Engineer: The target is the iron-sulfur cluster insertion protein ErpA from Buchnera aphidicola subsp. Acyrthosiphon pisum.

Target sequence: MENAFKSHLQFTEKAIKKIKNLIEIEKNHDLKLRIYINGGGCSGFQYQFIFDTSINEDDIIITQSEVSLIIDPISLQYLYGGQIDYLENLEGSKFIVSNPNAKNTCGCGSSFSI

Starting minibinder: SRERRLLRRFEYKIRKFFAKGNKDAEKMRRMLEDFARKMGLSGDFVKLMLFFAKRIFPIDDPKEIKKRLRLMLRSVRVFVRRELRARRAARQ

Predicted complex (target, then binder):
């Protein structure tokens, strides 16, 4: 059941490497990356990335390369067919999303519209 | 409970809609609005679920339709559960 959603959301090697690095720094292999869509971004919706050990009843867990990702069904629908990457540049470091369902994505890469 | 019966009936209607190959966005909107009204759901419910439903319309593969529909209905349950939890908290 849980792996039925694996093909719907993909993560780059950079994102996987960064998640593994953060788990090692925290010395807590129960840490998972929670991905969540929230309203109120500059384009109407924003991506939220939180490290969490808690799993809610409705959560979907996606395991890729020994890293566990947590996402609720509503958020997964927004991200369906998307890709999660990690960007490091002079402006900062952050997870970003390539979302085929988005009409517009703000220049910061953390907000989108549908 | 009343909410569970409404949800079960709504899920049946949505499954039937897609089983018939229906792609009528206005009919889907009316079904979503009727359910939202009966359940007291916020206006965001209709917009979100209509967006999700419309992404299913162009799919011809029955197996893929079932997968996408299952995810959509799971999203409905999550939305309803969050709304009911918020109401119980407000009544305390």
């Amino acid at each position: 059941m849980e792996n039925a959603f694996k093909s719907h959301l993909q993560f780059t090697e950079k994102a996987i490497k960064k998640i593994k690095n953060l788990i090692e720094i925290e010395k807590n292999h129960d840490l998972k990356l929670r991905i969540y869509i929230n309203g109120g971004g500059c384009s109407g919706f924003q991506y939220q990335f939180i490290f969490d050990t808690s799993i809610n009843e409705d959560d979907i867990i996606i395991t890729q390369s020994e890293v566990s990702l947590i996402i609720d069904p509503i958020s997964l629908q927004y991200l369906y067919g998307g890709q999660i990457d990690y960007l490091e540049n002079l402006e900062g470091s952050k997870f970003i999303v390539s979302n085929p369902n988005a009409k517009n994505t703000c220049g910061c890469g953390s907000s989108f519209s549908i | 409970s009343r909410e569970r019966r409404l949800l079960r009936r709504f899920e049946y209607k949505i499954r039937k809609f897609f089983a018939k190959g229906n792609k009528d966005a206005e009919k889907m909107r009316r079904m979503l609005e009727d359910f939202a009204r009966k359940m007291g759901l916020s206006g965001d419910f209709v917009k979100l679920m209509l967006f999700f439903a419309k992404r299913i319309f162009p799919i011809d593969d029955p197996k893929e339709i079932k997968k996408r529909l299952r995810l959509m209905l799971r999203s409905v349950r999550v939305f309803v559960r969050r709304e009911l939890r918020a109401r119980r908290a407000a009544r305390q």

Analyst: All structures and effects on binding here are computed, not measured.

Engineer: What does F51I do in the binder's helix 3?

Analyst: The candidate ranks lower than the starting design. Phe51 rests against target Ile114, whereas the isoleucine version cannot be placed reliably, so there are no new contacts to explain the drop.

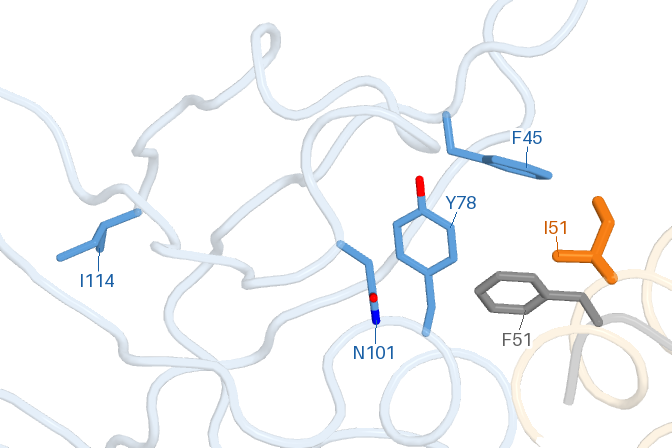
F51I near target Phe45, Tyr78, Asn101 and Ile114, with the old side chain gray, the new one orange and target residues blue. Only one of the repeated predictions is pictured each time, with dashes for its possible hydrogen bonds; the discussion ignores those that don't recur across predictions.

Engineer: What about M72L, in helix 4?

Analyst: The ranking is about the same. Methionine and leucine both merely graze target Gln77. Contacts appear elsewhere, including a hydrogen bond from binder Arg55 to that glutamine's backbone, but the mutation is not kept.

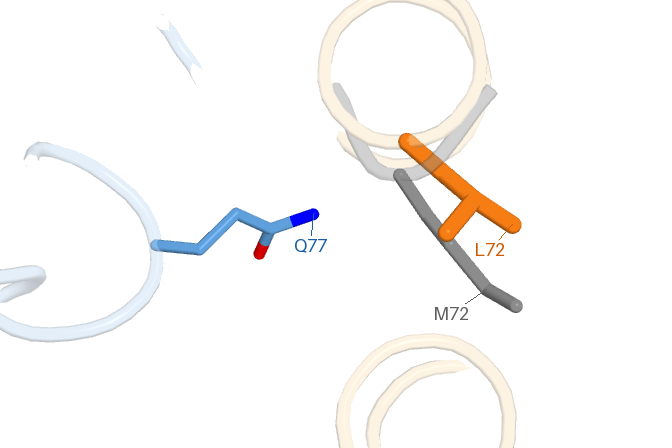
M72L beside target Gln77.

Engineer: How does F51G/R55E fare in helix 3?

Analyst: The modelled interaction gets weaker. The pair removes the ring touching target Ile114 and reverses the charge of Arg55, which hydrogen-bonds to target Asn101. No dependable pose emerges, and this candidate alone cannot separate the two effects.

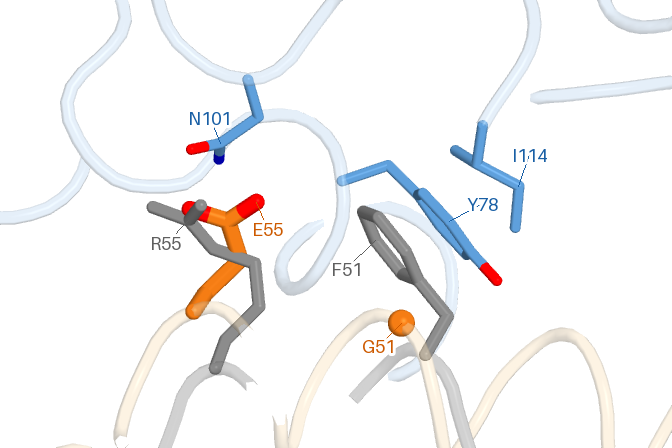
F51G/R55E with target Tyr78, Asn101 and Ile114.

Engineer: And R55L/E64W, across helices 3 and 4?

Analyst: It ranks lower. Binder Arg55 and Glu64 hydrogen-bond to target Asn101 and Tyr80, respectively. Swapping both for hydrophobic side chains may sacrifice those bonds, though the new arrangement is uncertain.

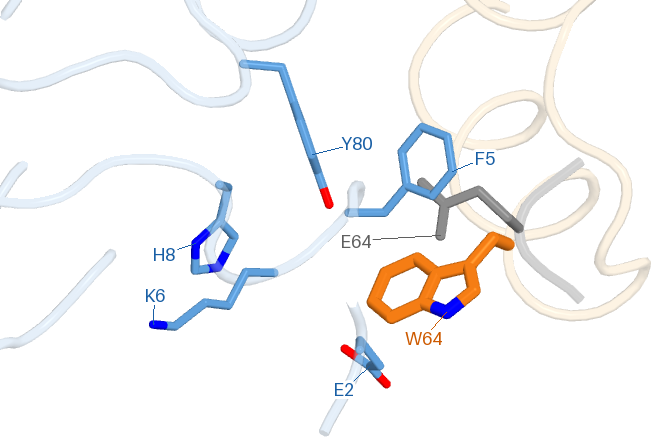
E64W among target Glu2, Phe5, Lys6, His8 and Tyr80.

Engineer: What happens with L48S/L71N?

Analyst: The modelled interface deteriorates. Leu48 in helix 3 lies against target Phe45 and Tyr78, while Leu71 in helix 4 nestles among target Phe5, Pro73, Leu76 and Gln77. Polar replacements probably suit these largely nonpolar surfaces poorly, but there is no reliable pose to confirm it.

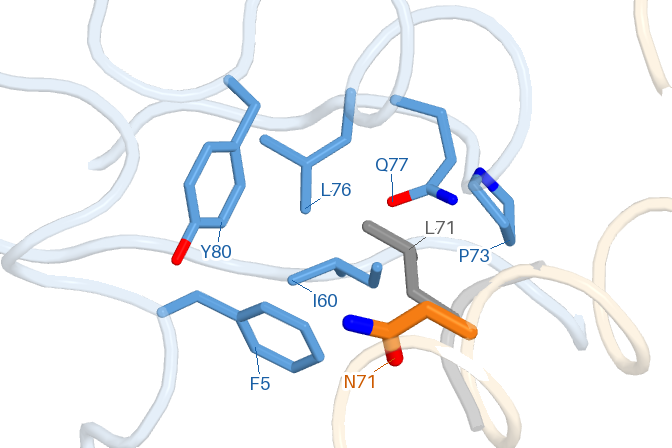
L71N with target Phe5, Pro73, Leu76 and Gln77.

Engineer: What does R55E do alone?

Analyst: It ranks lower, so the charge reversal is a setback even with binder Phe51 intact. Its placement is unresolved. Glutamate is shorter than arginine and cannot donate a side-chain hydrogen bond, which may cost the link to target Asn101.

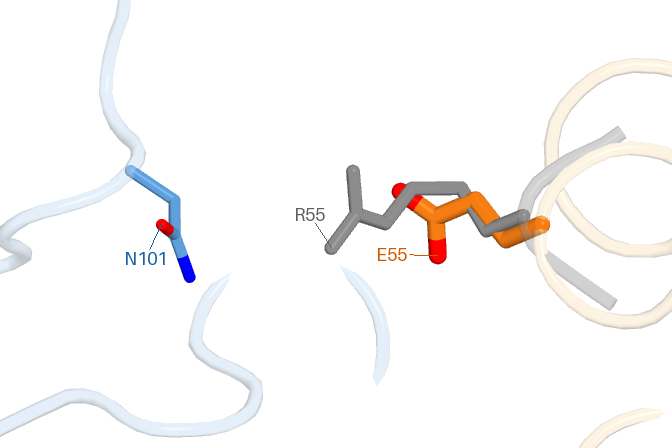
R55E beside target Asn101.

Engineer: How about L71Y?

Analyst: Tyrosine makes the modelled interaction weaker and leaves the pose uncertain. Leucine fits between target Phe5, Pro73, Leu76 and Gln77, and a larger, rigid ring tipped with a hydroxyl may be hard to accommodate there.

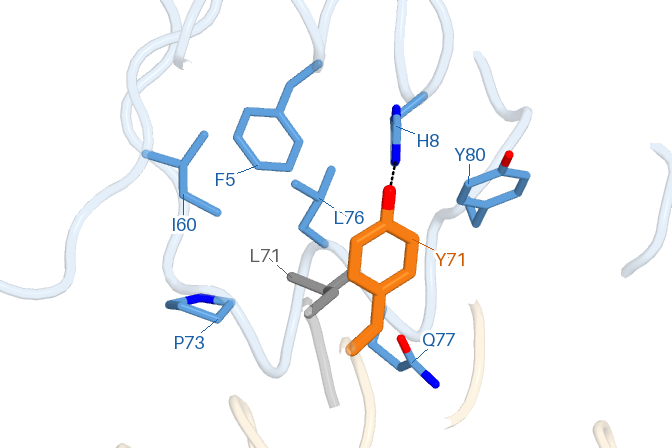
L71Y among target Phe5, His8, Pro73, Leu76 and Tyr80.

Engineer: And L71T at the same position?

Analyst: This also ranks lower, without a trustworthy pose. Threonine is smaller and more polar than leucine, so it may underfill the site. Together with the tyrosine result, that suggests both shape and hydrophobicity matter here.

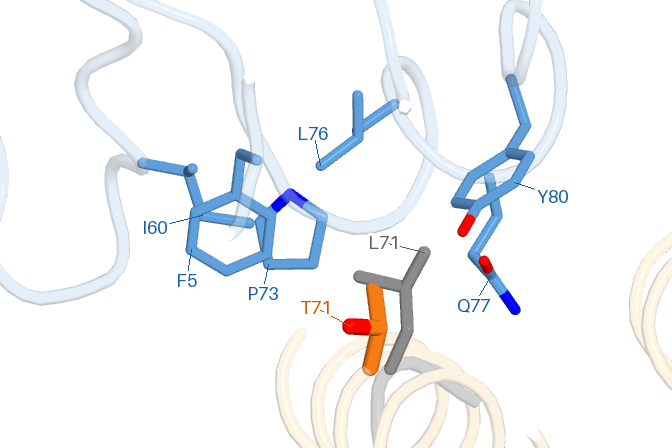
L71T with target Phe5, Pro73, Leu76 and Gln77.

Engineer: What comes of F52L/R55N in helix 3?

Analyst: The modelled interface deteriorates. Phe52 spans target Ile74, Gln77 and Tyr78, and Arg55 extends to target Asn101. The smaller replacements might fall short of those partners, but their positions are unclear and neither can be singled out.

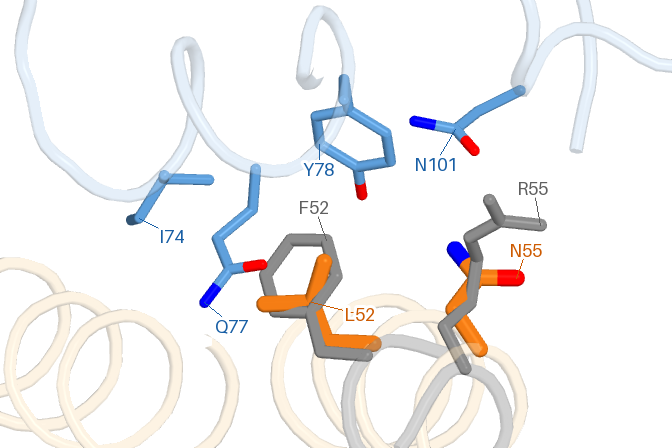
F52L/R55N facing target Ile74, Gln77, Tyr78 and Asn101.

Engineer: What about K67A/S75A in helix 4?

Analyst: The ranking hardly moves. Lys67 has no lasting contact, and alanine there only brushes target Phe5. Ser75 hydrogen-bonds to target Gln77 and the backbone of target Pro73, whereas Ala75 simply sits against target Pro73 and Ile74. That packing, or a new salt bridge from binder Arg74 to target Glu2, may offset the lost bonds.

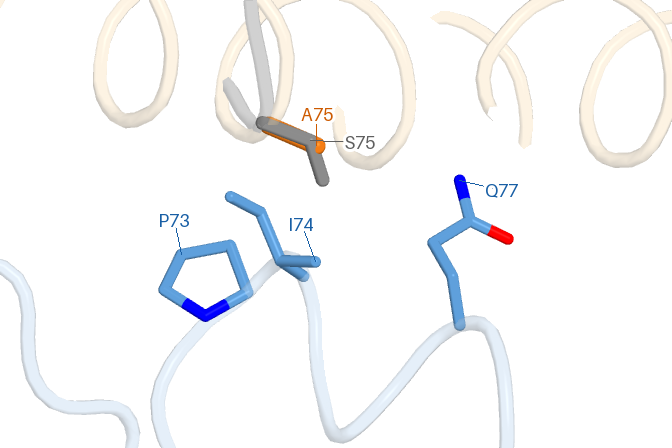
S75A near target Pro73, Ile74 and Gln77.

Engineer: And M72T/R74H, on the same helix?

Analyst: It ranks about level, though an uncertain pose leaves room for doubt. Met72 hardly engages the target, but Arg74 hydrogen-bonds to the backbone of target Asp58 and leans on target Ile60 and Pro73. The contacts do not explain this tolerance. The starting sequence remains the working design.

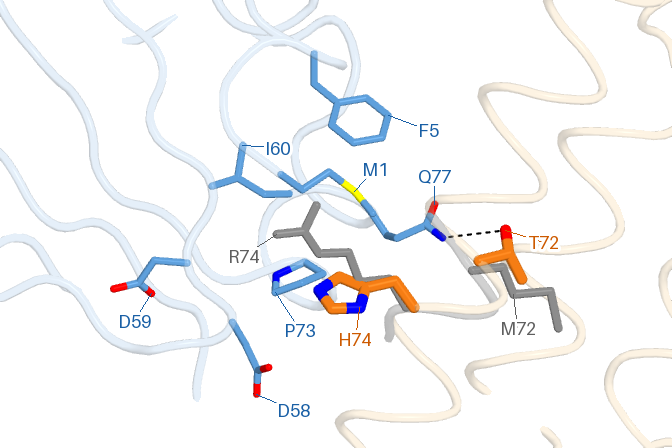
M72T/R74H with target Asp58, Ile60, Pro73 and Gln77.

Engineer: What does K67L do?

Analyst: The modelled interaction gets far stronger, and this becomes the working design. Where lysine has no stable partner, leucine packs against target Ala4 and Phe5, apparently covering a nonpolar patch that alanine scarcely reaches. Elsewhere, binder Glu64 gains a hydrogen bond to target His8, binder Arg74 one to the backbone of target Asp59, and binder Arg81 a salt bridge to target Glu57.

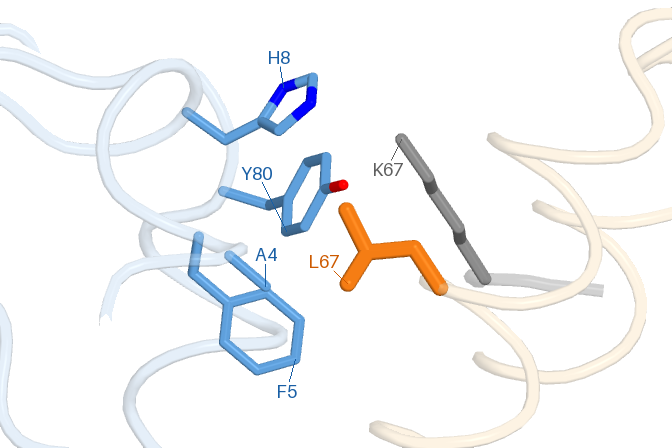
K67L beside target Ala4, Phe5, His8 and Tyr80.

Engineer: With Leu67 in place, how does L48M/R70L fare?

Analyst: It ranks higher, and both mutations join the working design. Leu48 by now only skims target Ile74 and Tyr78, while the more flexible methionine settles against that isoleucine. Position 70 in helix 4 has no persistent contact before or after. Closer packing at 48 is a plausible reason, but neither mutation is tested alone.

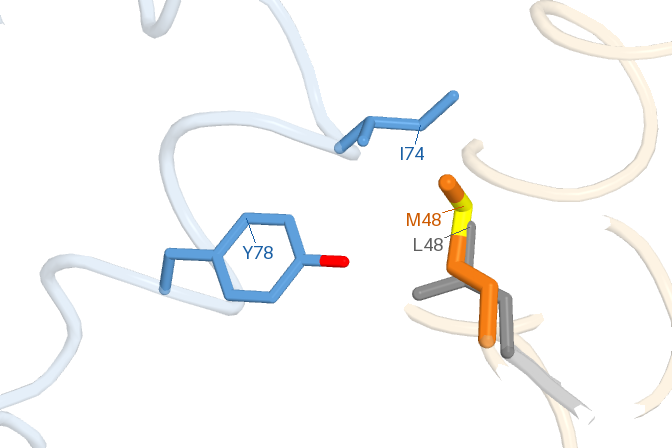
L48M with target Ile74 and Tyr78.

Engineer: What about V78Y in helix 4?

Analyst: The ranking is essentially unchanged, so valine stays. Tyrosine retains valine's contacts with target Asp58, Pro73 and Ile74 and also reaches target Asp72. However, binder Arg82 loses its salt bridge to Asp72, so gain and loss may cancel.

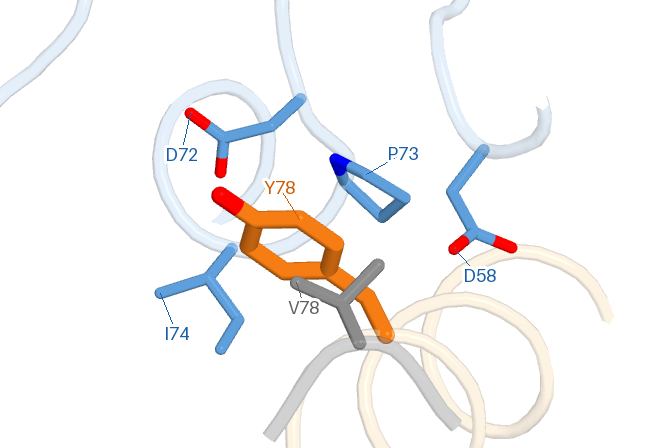
V78Y among target Asp58, Asp72, Pro73 and Ile74.

Engineer: How does F52Y/L71Y do?

Analyst: The modelled interface deteriorates sharply, and no credible pose is found. Position 52 gains a hydroxyl on the ring facing target Ile74, Gln77 and Tyr78, while position 71 loses the leucine that now also touches target Tyr80. L71Y alone ranks lower in the starting design, making it a suspect, but F52Y may contribute.

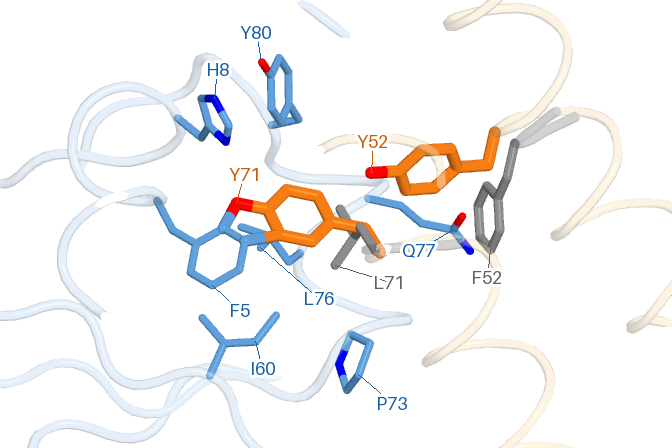
F52Y/L71Y with target Phe5, Pro73, Leu76, Gln77 and Tyr80.

Engineer: And E26A/R74M?

Analyst: This ranks slightly higher and becomes the working design. Arg74 at this stage touches only target Pro73, while methionine also meets target Phe5 and Ile60, a nonpolar cluster that plausibly suits an uncharged chain. Position 26 in helix 2 makes no sustained contact either way, although a contribution from E26A cannot be excluded.

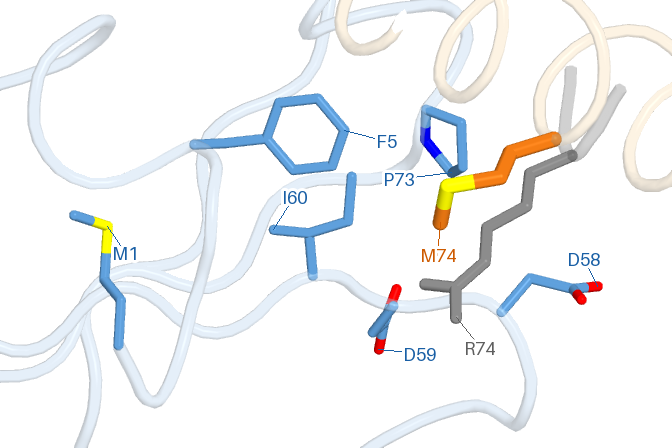
R74M near target Phe5, Asp58, Ile60 and Pro73.

Engineer: What happens with R55E/L67V?

Analyst: The modelled interaction gets weaker. Arg55 hydrogen-bonds to target Asn101 and the backbone of target Gln77, whereas glutamate only grazes the asparagine. Valine, shorter than leucine, keeps target Phe5 but loses target Ala4. Binder Ser75 also loses its bond to target Gln77, and binder Glu64 its packing against target Tyr80. Either mutation could be responsible.

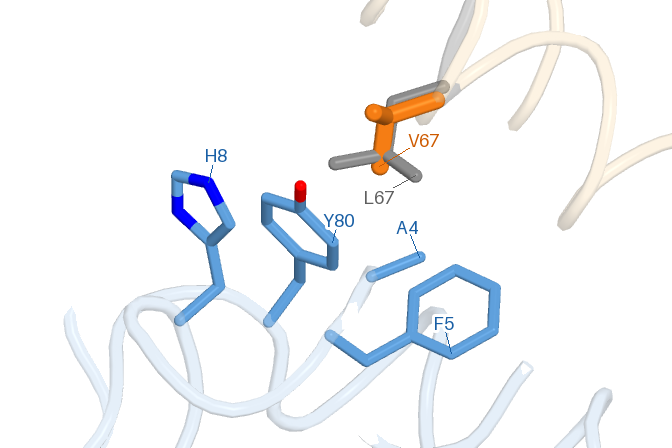
L67V beside target Ala4, Phe5, His8 and Tyr80.

Engineer: What about F51G/M72L?

Analyst: The ranking holds about steady, and the pair is not carried forward. Glycine gives up Phe51's contacts with target Tyr78 and Ile114, position 72 still just brushes target Gln77, and binder Arg55 loses its bond to target Asn101. The contacts do not explain why this costs so little when F51I sets the starting design back. The intervening mutations may make the ring less necessary.

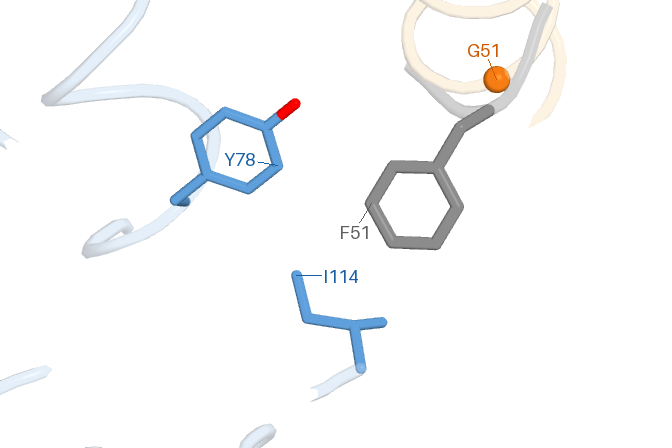
F51G with target Tyr78 and Ile114.

Engineer: Which design is best overall?

Analyst: The one carrying E26A/L48M/K67L/R70L/R74M, which ranks far higher than the start and has a confidently predicted interface.

Its sequence: SRERRLLRRFEYKIRKFFAKGNKDAAKMRRMLEDFARKMGLSGDFVKMMLFFAKRIFPIDDPKEIKLRLLLMLMSVRVFVRRELRARRAARQ

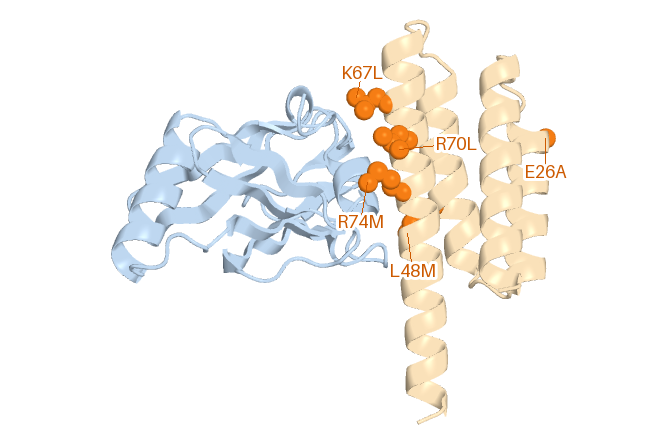
The whole final complex, with the target pale blue, the binder pale orange and side chains that differ from the start as orange spheres.

Engineer: What does this target want from a binder?

Analyst: The predictions favor a hydrophobic face on helix 4 around target Phe5. In the final design, binder Leu67, Leu70, Leu71 and Met74 all touch that ring. Leucine at 67 is the clearest gain, and leucine at 71 outranks both tyrosine and threonine. Nearby, binder Met48, Phe52, Val78 and Phe79 surround target Ile74 with nonpolar side chains, though their individual importance is less well established.

Polar contacts complete the modelled interface. Binder Arg55 hydrogen-bonds to target Gln77 and Asn101, binder Glu64 to target Tyr80, and binder Ser75 to target Pro73 and Gln77. Binder Arg81 and Arg82 supply positive charge opposite target Glu57, Asp58 and Asp72.

The predictions argue against glutamate at binder position 55, and every candidate lacking that arginine ranks lower. They also disfavor polar or bulky aromatic replacements at 71. Binder positions 72, 75 and 78 appear more tolerant of the changes tried, while tolerance at 51 may depend on the rest of the design.